An arginine in a surface loop, just after a proline and a cysteine, is the most distinctive residue of this site on a phosphoesterase from an Armatimonadota bacterium. The binder is a nanobody, and both chains are numbered sequentially. Every structure and binding effect here is computed rather than measured.

Target, possibly a single domain: MKIGIMADSHDNLPKIRAAMELFAREGVGLILHAGDFVAPFAVRAMHGAPCRVLAVFGNNDGERVGLAKAFEAIGEVHPRIATAEVDGKRIGMVHQDELVAPIAAGNAFDLLVYGHTHRLDIRREGQTLIINPGEVGGWLTAKCTLVTLDTEQMEPKVWEV

Starting nanobody: QVQLQESGGGLVQAGGSLRLSCAASGTIVSTNWSGWYRQAPGKEREFVATINRADYAKYADSVKGRFTISRDNAKNTVYLQMNSLKPEDTAVYYCAVTTYGRSIRQYWGQGTQVTVSS

Here is the predicted structure of the unmutated complex.
């Protein structure tokens, strides 16, 4: 199954919509959002999602009640960590980069997703594939990136939108 | 064991209509995300439509206003009503269902051929 991975969309509605269109085109069955939406109207831009969205809050997500309510139609958002199992692969997701090393050391996940730094990062730590998809917002790097992952081969692909 | 069976494909003249059906077994479509995709010869598979458990639907721009995705929970079946068909709609149409239980899995049907003649 393909999964879509995004983070740090920071209210960039056109790029959020472009992400939803790309994930639909690619046949994605789960979307992971590693946080920093920021406003509830940015989640409403994801109501065009082709599949369920699993998310965590980021450090800039202050309207958490409004965000959680906006997520009810399309998925769920978690305070600190989200987990899933896709085709036997164990997935963890956090926002904060400082949590990545200790979680990866625990070897609890096949995939660990994070955000916050706005920097694309794809690497392996032992058996764990670590992905930061970069930022959808583009405000810090001028590049709007997403990742799709084929969970059967655990092979990521980076997309610029 | 989840199985999806598409039906309702065939040959139709441009401007005509077809209704595709996707009968599901081994899962309940009312609690899942269901969709239709298509693949024309020599092209990549492309998104057509999805419907979530709250009946929110999303469509590809190329089919908006012409196609309608729907669900009959009593029959455990997903439909694609295709109106105002064009030759460029010619493809194999696939049903997909994603289940979000303890393990998340995506299932595909074997496809049904739709051919639109000019």
């Amino acid at each position: 199954m393909k999964i879509g991975i995004m983070a740090d969309s920071h209210d960039n509605l056109p790029k959020i919509r472009a992400a939803m269109e790309l994930f639909a085109r690619e046949g994605v069955g789960l979307i992971l959002h590693a946080g920093d939406f920021v406003a509830p109207f940015a989640v409403r831009a994801m109501h065009g999602a082709p599949c369920r969205v699993l998310a965590v809050f980021g450090n800039n997500d202050g309207e958490r009640v409004g965000l959680a309510k906006a997520f009810e139609a399309i998925g769920e958002v978690h305070p600190r960590i989200a987990t899933a199992e896709v085709d036997g692969k164990r997935i963890g997701m956090v926002h904060q980069d400082e949590l990545v090393a200790p979680i990866a050391a625990g070897n609890a996940f096949d995939l660990l997703v994070y955000g916050h730094t706005h920097r694309l990062d794809i690497r392996r730590e032992g058996q764990t594939l670590i992905i930061n998809p970069g930022e959808v917002g583009g405000w810090l790097t001028a590049k709007c990136t997403l990742v799709t992952l084929d969970t059967e081969q655990m092979e990521p692909k980076v997309w610029e939108v | 064991q989840v199985q999806l069976q598409e039906s309702g494909g065939g040959l139709v003249q441009a401007g005509g209509s077809l209704r595709l059906s996707c009968a599901a077994s081994g899962t309940i479509v009312s609690t899942n995300w269901s969709g239709w995709y298509r693949q024309a010869p020599g092209k990549e598979r492309e998104f057509v439509a999805t419907i979530n458990r709250a009946d929110y639907a999303k469509y590809a721009d190329s089919v908006k206003g012409r196609f309608t995705i729907s669900r009959d929970n009593a029959k455990n079946t997903v439909y694609l009503q295709m109106n105002s068909l064009k030759p460029e709609d010619t493809a194999v149409y696939y049903c997909a269902v994603t289940t979000y239980g303890r393990s998340i899995r995506q299932y595909w049907g074997q496809g049904t051929q739709v051919t639109v003649s000019s």

Each trial alters the incumbent, the best design so far, and is compared with it. Changed residues always belong to the binder.

## Trial 1

What does N32D+W33Y+K58S+S103Y do? Trp33 covers target Pro50, Cys51, Arg52 and Ile74, Lys58 meets Gly48, Ser103 grazes the Glu85 region, and Asn32 has no steady partner.

Prediction: The variant ranks higher and becomes the incumbent. Tyr33 keeps the contacts with target Pro50, Cys51 and Arg52, while Tyr103 rests against Glu85. That added packing may help, but no change is tested alone.

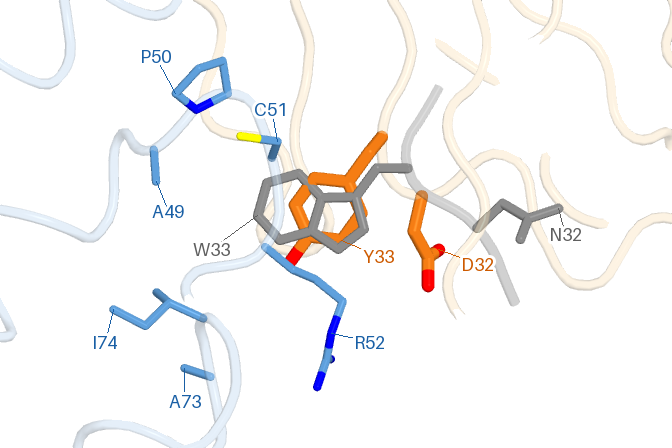
W33Y and N32D near target Pro50, Cys51 and Arg52, with old side chains gray, new ones orange and target residues blue. Each close-up shows one of several predicted models, with close polar atoms joined by dashes; the description keeps to bonds found in a majority of the models.

## Trial 2

How does R53L+Y100W+I104N fare? Arg53 hydrogen-bonds to the backbone of target Glu72. Tyr100 bonds to those of Gly29 and Arg52, and Ile104 nestles against Met1, Leu30 and Val86.

Prediction: It ranks far lower. Leu53 has no steady contact, Trp100 loses the hydrogen bonds, and Asn104 bonds to target Glu85 but abandons the hydrophobic patch. Any of these losses could contribute.

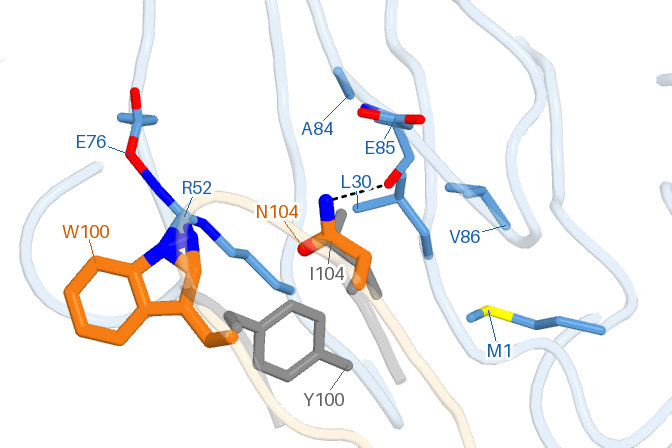
I104N and Y100W with target Leu30, Arg52, Glu85 and Val86.

## Trial 3

What follows from Y33S+Y100H+Y103K? Tyr33 spans target Pro50 to Arg52, Tyr100 also lies against Arg52, and Tyr103 meets Glu85.

Prediction: The effect is neutral, and the incumbent stays. Ser33 retains only target Cys51, His100 grazes Arg52, and Lys103 still touches Glu85. New contacts, including a salt bridge from binder Arg53 to target Glu76, may offset the losses.

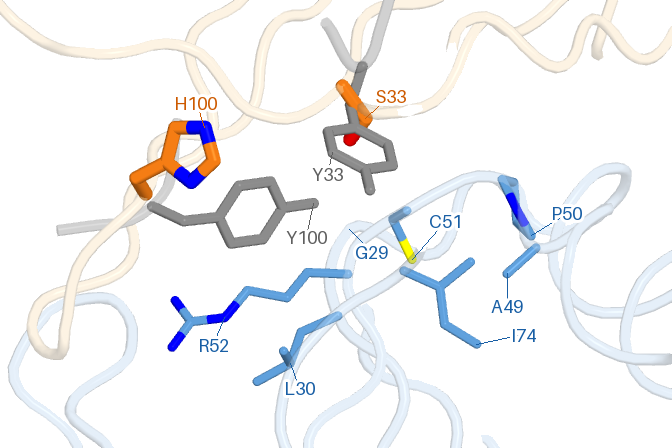
Y33S and Y100H beside target Pro50, Cys51 and Arg52.

## Trial 4

Binder Asn52 hydrogen-bonds to the backbone of target His47 and Ala49. What is the effect of N52F?

Prediction: It is negative. Phe52 lies against target Pro50, Cys51 and Arg52, and the binder shifts. The ring cannot make asparagine's hydrogen bonds and probably competes for the surface that binder Tyr33 uses.

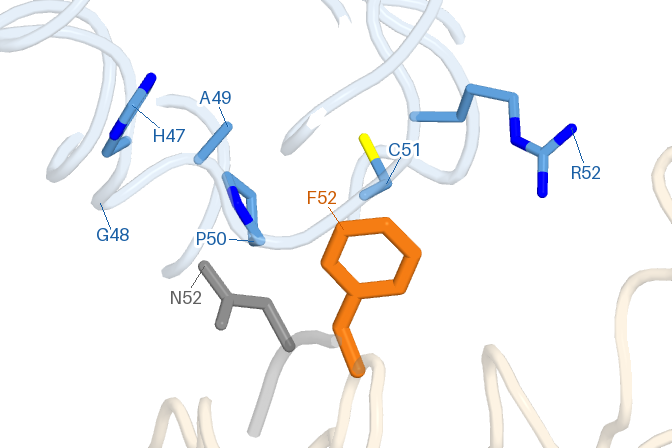
N52F with target His47 through Arg52.

## Trial 5

How does CDR3 respond to Y100H+R102K+Y103G+I104E? Tyr100 bonds to target Gly29 and Arg52, Arg102 has no steady partner, Tyr103 touches Glu85, and Ile104 covers Met1, Leu30 and Val86.

Prediction: The set is predicted to be strongly deleterious. His100 lacks the hydrogen bonds, and Gly103 hardly reaches target Glu85. Glu104 gains a salt bridge to Arg52, but placing a charge against Leu30 and Val86 is probably costly.

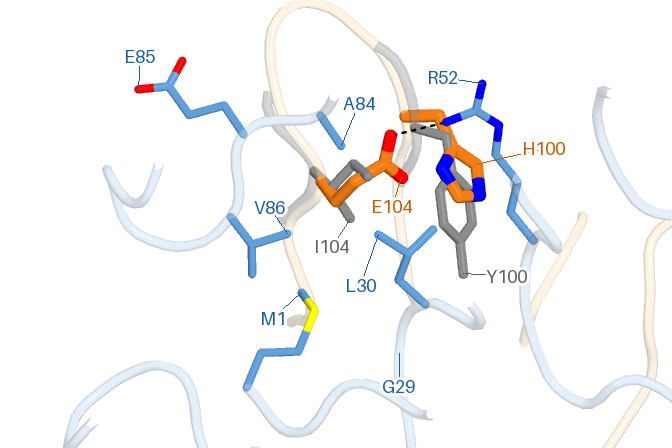
I104E and Y100H near target Leu30, Arg52 and Val86.

## Trial 6

Where does Y33W+Y56Q+Y103K+Q106Y rank? Tyr33 sits on target Pro50 to Arg52, Tyr56 on His47 and Gly48, Tyr103 on Glu85, and Gln106 on Met1.

Prediction: It ranks far lower. The binder's placement is too uncertain for contacts to explain why.

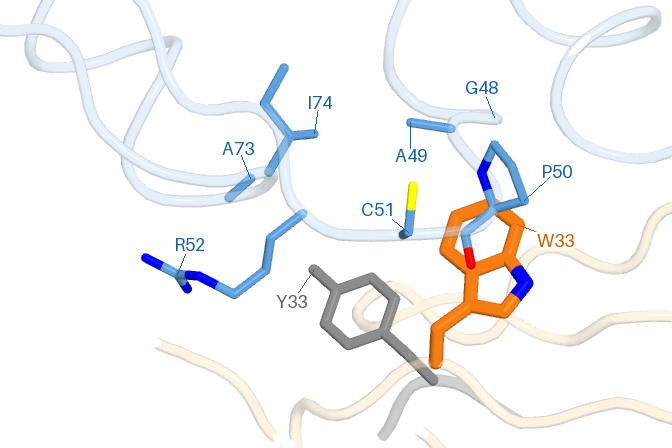
Y33W, laid onto the incumbent's pose, with target Pro50, Cys51, Arg52 and Ile74.

## Trial 7

Tyr100 leans on target Arg52 and bonds to the backbone there and at Gly29. What does Y100R do alone?

Prediction: The change is predicted to be deleterious. Arg100 finds no steady partner. Losing tyrosine's contacts is the likely cost, perhaps compounded by repulsion from target Arg52.

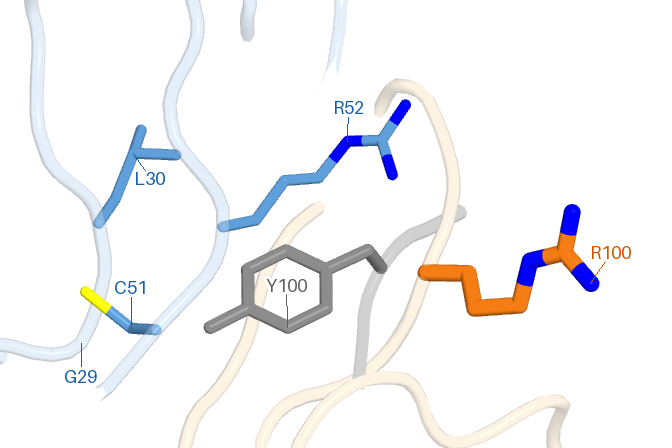
Y100R beside target Gly29, Leu30 and Arg52.

## Trial 8

What about Y100L, with an uncharged side chain replacing the same tyrosine at target Gly29 and Arg52?

Prediction: This variant ranks lower too. Leu100 only brushes target Arg52, and the binder moves. Charge therefore cannot explain both results, and tyrosine's combination of ring packing and hydrogen bonding seems to matter.

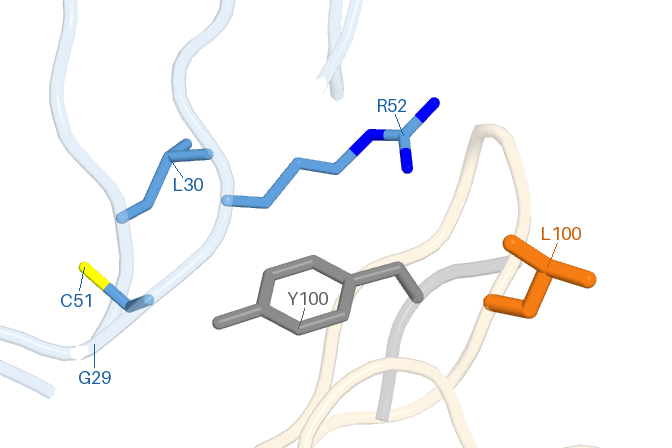
Y100L beside target Gly29, Leu30 and Arg52.

## Trial 9

What comes of R53K+Y56M+Y103G? Arg53 bonds to target Glu72 while close to the like-charged Arg52, Tyr56 touches His47 and Gly48, and Tyr103 meets Glu85.

Prediction: The set is predicted to be neutral and is not kept. Lys53 and Gly103 contribute little contact, while Met56 reaches target His47, Ala73 and Ile74. These positions may be tolerant, or the effects may cancel.

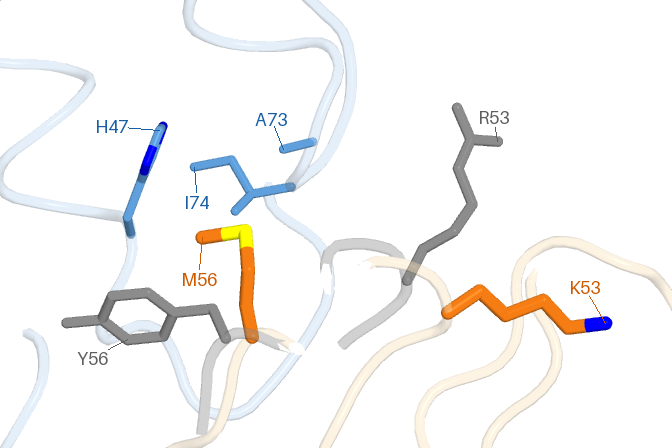
Y56M and R53K, with the old binder laid onto the new pose, near target His47, Ala73 and Ile74.

## Trial 10

Tyr103 rests against target Glu85. What is the effect of Y103R?

Prediction: It is positive, giving a new incumbent. Arg103 keeps the packing and adds a salt bridge to target Glu85, the likely source of the gain. Elsewhere, binder Phe47 and Thr50 make new contacts with target Pro50.

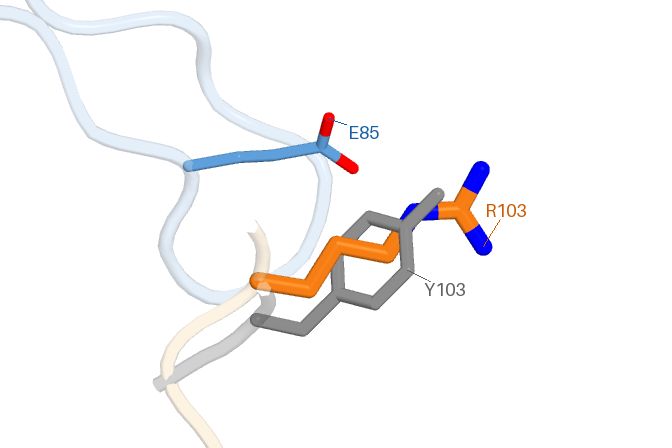
Y103R next to target Glu85.

## Trial 11

Tyr33 lies across target Pro50, Cys51 and Arg52. How does Y33M compare?

Prediction: It ranks far lower. Met33 loses target Pro50, and binder Phe47 and Thr50 lose their new contacts with it. A ring may help seat this region, although Ser33 is tolerated alongside other changes in trial 3, so the contacts explain the drop only partly.

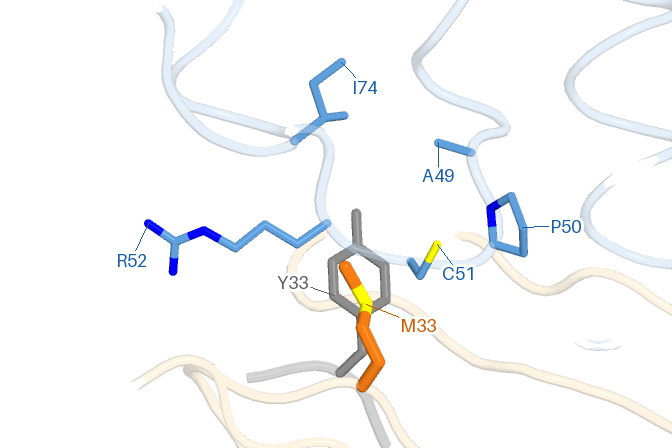
Y33M with target Pro50, Cys51 and Arg52.

## Trial 12

What does T31I+A57T+Q106R bring? Thr31 touches target Arg52, Ala57 grazes His47, and Gln106 lies against Met1.

Prediction: The set is predicted to be beneficial and is carried forward. Arg106 hydrogen-bonds to the backbone of target Gly27 and Val28, and binder Asp32 forms a salt bridge with Arg52. Ile31 and Thr57 touch little. The polar contacts plausibly help, though no single change can be credited.

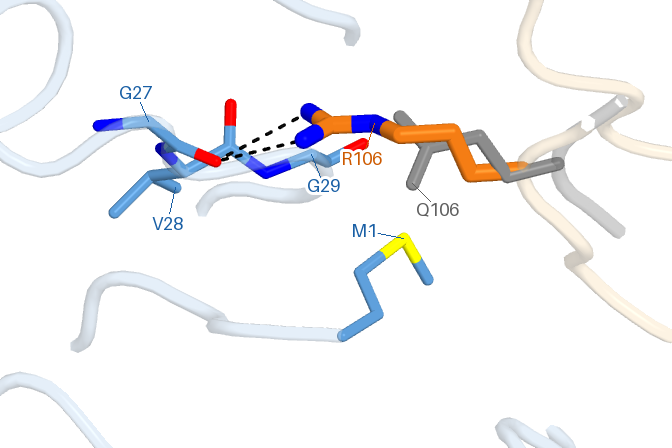
Q106R near target Met1, Gly27, Val28 and Gly29.

## Trial 13

How does D32N+D55E+T57A+S58K fare? Asp32 pairs with target Arg52, Asp55 has no steady partner, Thr57 skims His47 and Gly48, and Ser58 bonds to the Gly48 backbone.

Prediction: The effect is strongly negative. Asn32 loses the salt bridge, and Lys58 trades serine's hydrogen bond for packing and a salt bridge to target Glu21. The lost interactions may outweigh these gains.

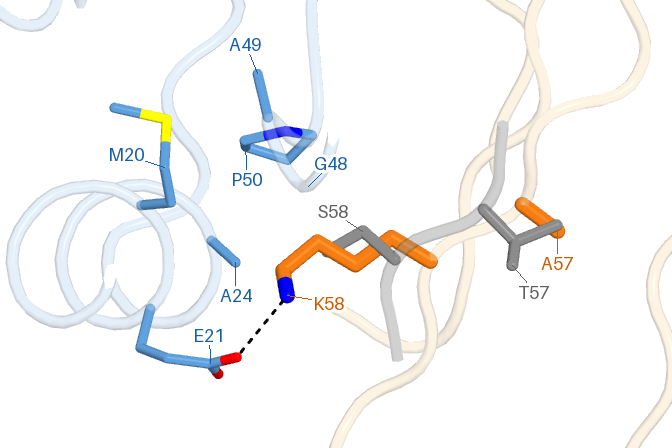
S58K and T57A near target Glu21, Ala24, Gly48 and Pro50.

## Trial 14

What happens with D32R+Y33K+S58R+R106Y? Asp32 and Tyr33 both engage target Arg52, Ser58 bonds to Gly48, and Arg106 bonds to Gly27 and Val28.

Prediction: The variant ranks far lower and yields no reliable binding pose. Positive charges near target Arg52 could repel it, but this is only an inference from chemistry.

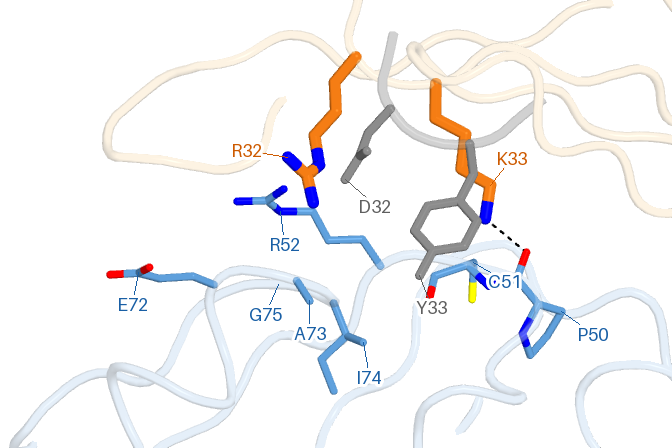
Y33K and D32R with target Pro50, Cys51 and Arg52.

## Trial 15

What does D32G+Y33N+T50I+Y56R do? Asp32 pairs with target Arg52, Tyr33 and Thr50 share Pro50, and Tyr56 covers His47, Ala73 and Ile74.

Prediction: The set is predicted to be strongly deleterious. The binder shifts, Gly32 has no steady contact, Asn33 and Ile50 scarcely reach the target, and Arg56 keeps only His47. Weakening several neighbouring contacts together is the probable cause.

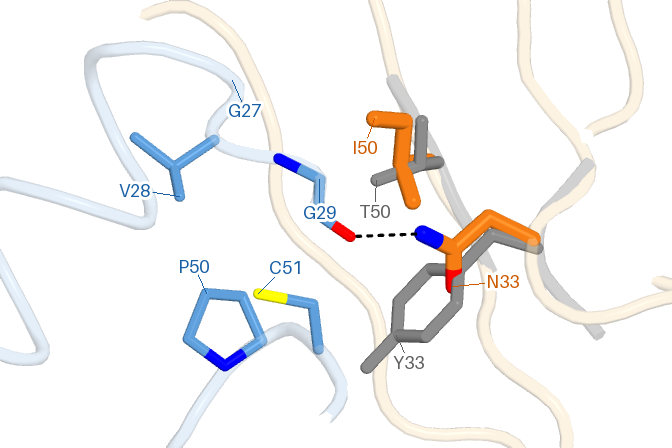
Y33N and T50I, with the old binder laid onto the new pose, near target Pro50 and Cys51.

## What the target wants

The best design comes from trial 12 and carries N32D+W33Y+K58S+S103R+T31I+A57T+Q106R. It ranks far higher than the start, with a confidently predicted interface.

Final nanobody: QVQLQESGGGLVQAGGSLRLSCAASGTIVSIDYSGWYRQAPGKEREFVATINRADYTSYADSVKGRFTISRDNAKNTVYLQMNSLKPEDTAVYYCAVTTYGRRIRRYWGQGTQVTVSS

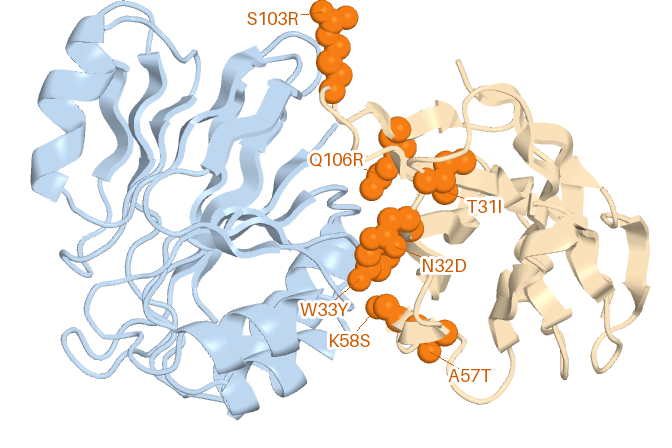
The final complex, with the target pale blue, the binder pale orange and side chains that differ from the start as orange spheres.

The predictions favor tyrosines at binder positions 33 and 100, the first across target Pro50 to Arg52 and the second also bonding to the Gly29 and Arg52 backbone. They favor Arg103 opposite target Glu85, and Asn52 over a bulky ring. Single changes support these choices.

Combined changes suggest an acid at binder position 32 for target Arg52, a hydrophobic side chain at 104 for Leu30 and Val86, and backbone hydrogen bonds from binder Ser58 and Arg106. Binder Phe47 and Thr50 on target Pro50, and Tyr56 on His47, Ala73 and Ile74, round out the modelled interface.

The predictions argue against methionine at binder position 33, arginine or leucine at 100, and phenylalanine at 52. With less certainty, they discourage polar residues at 104 and added positive charge at 32 and 33.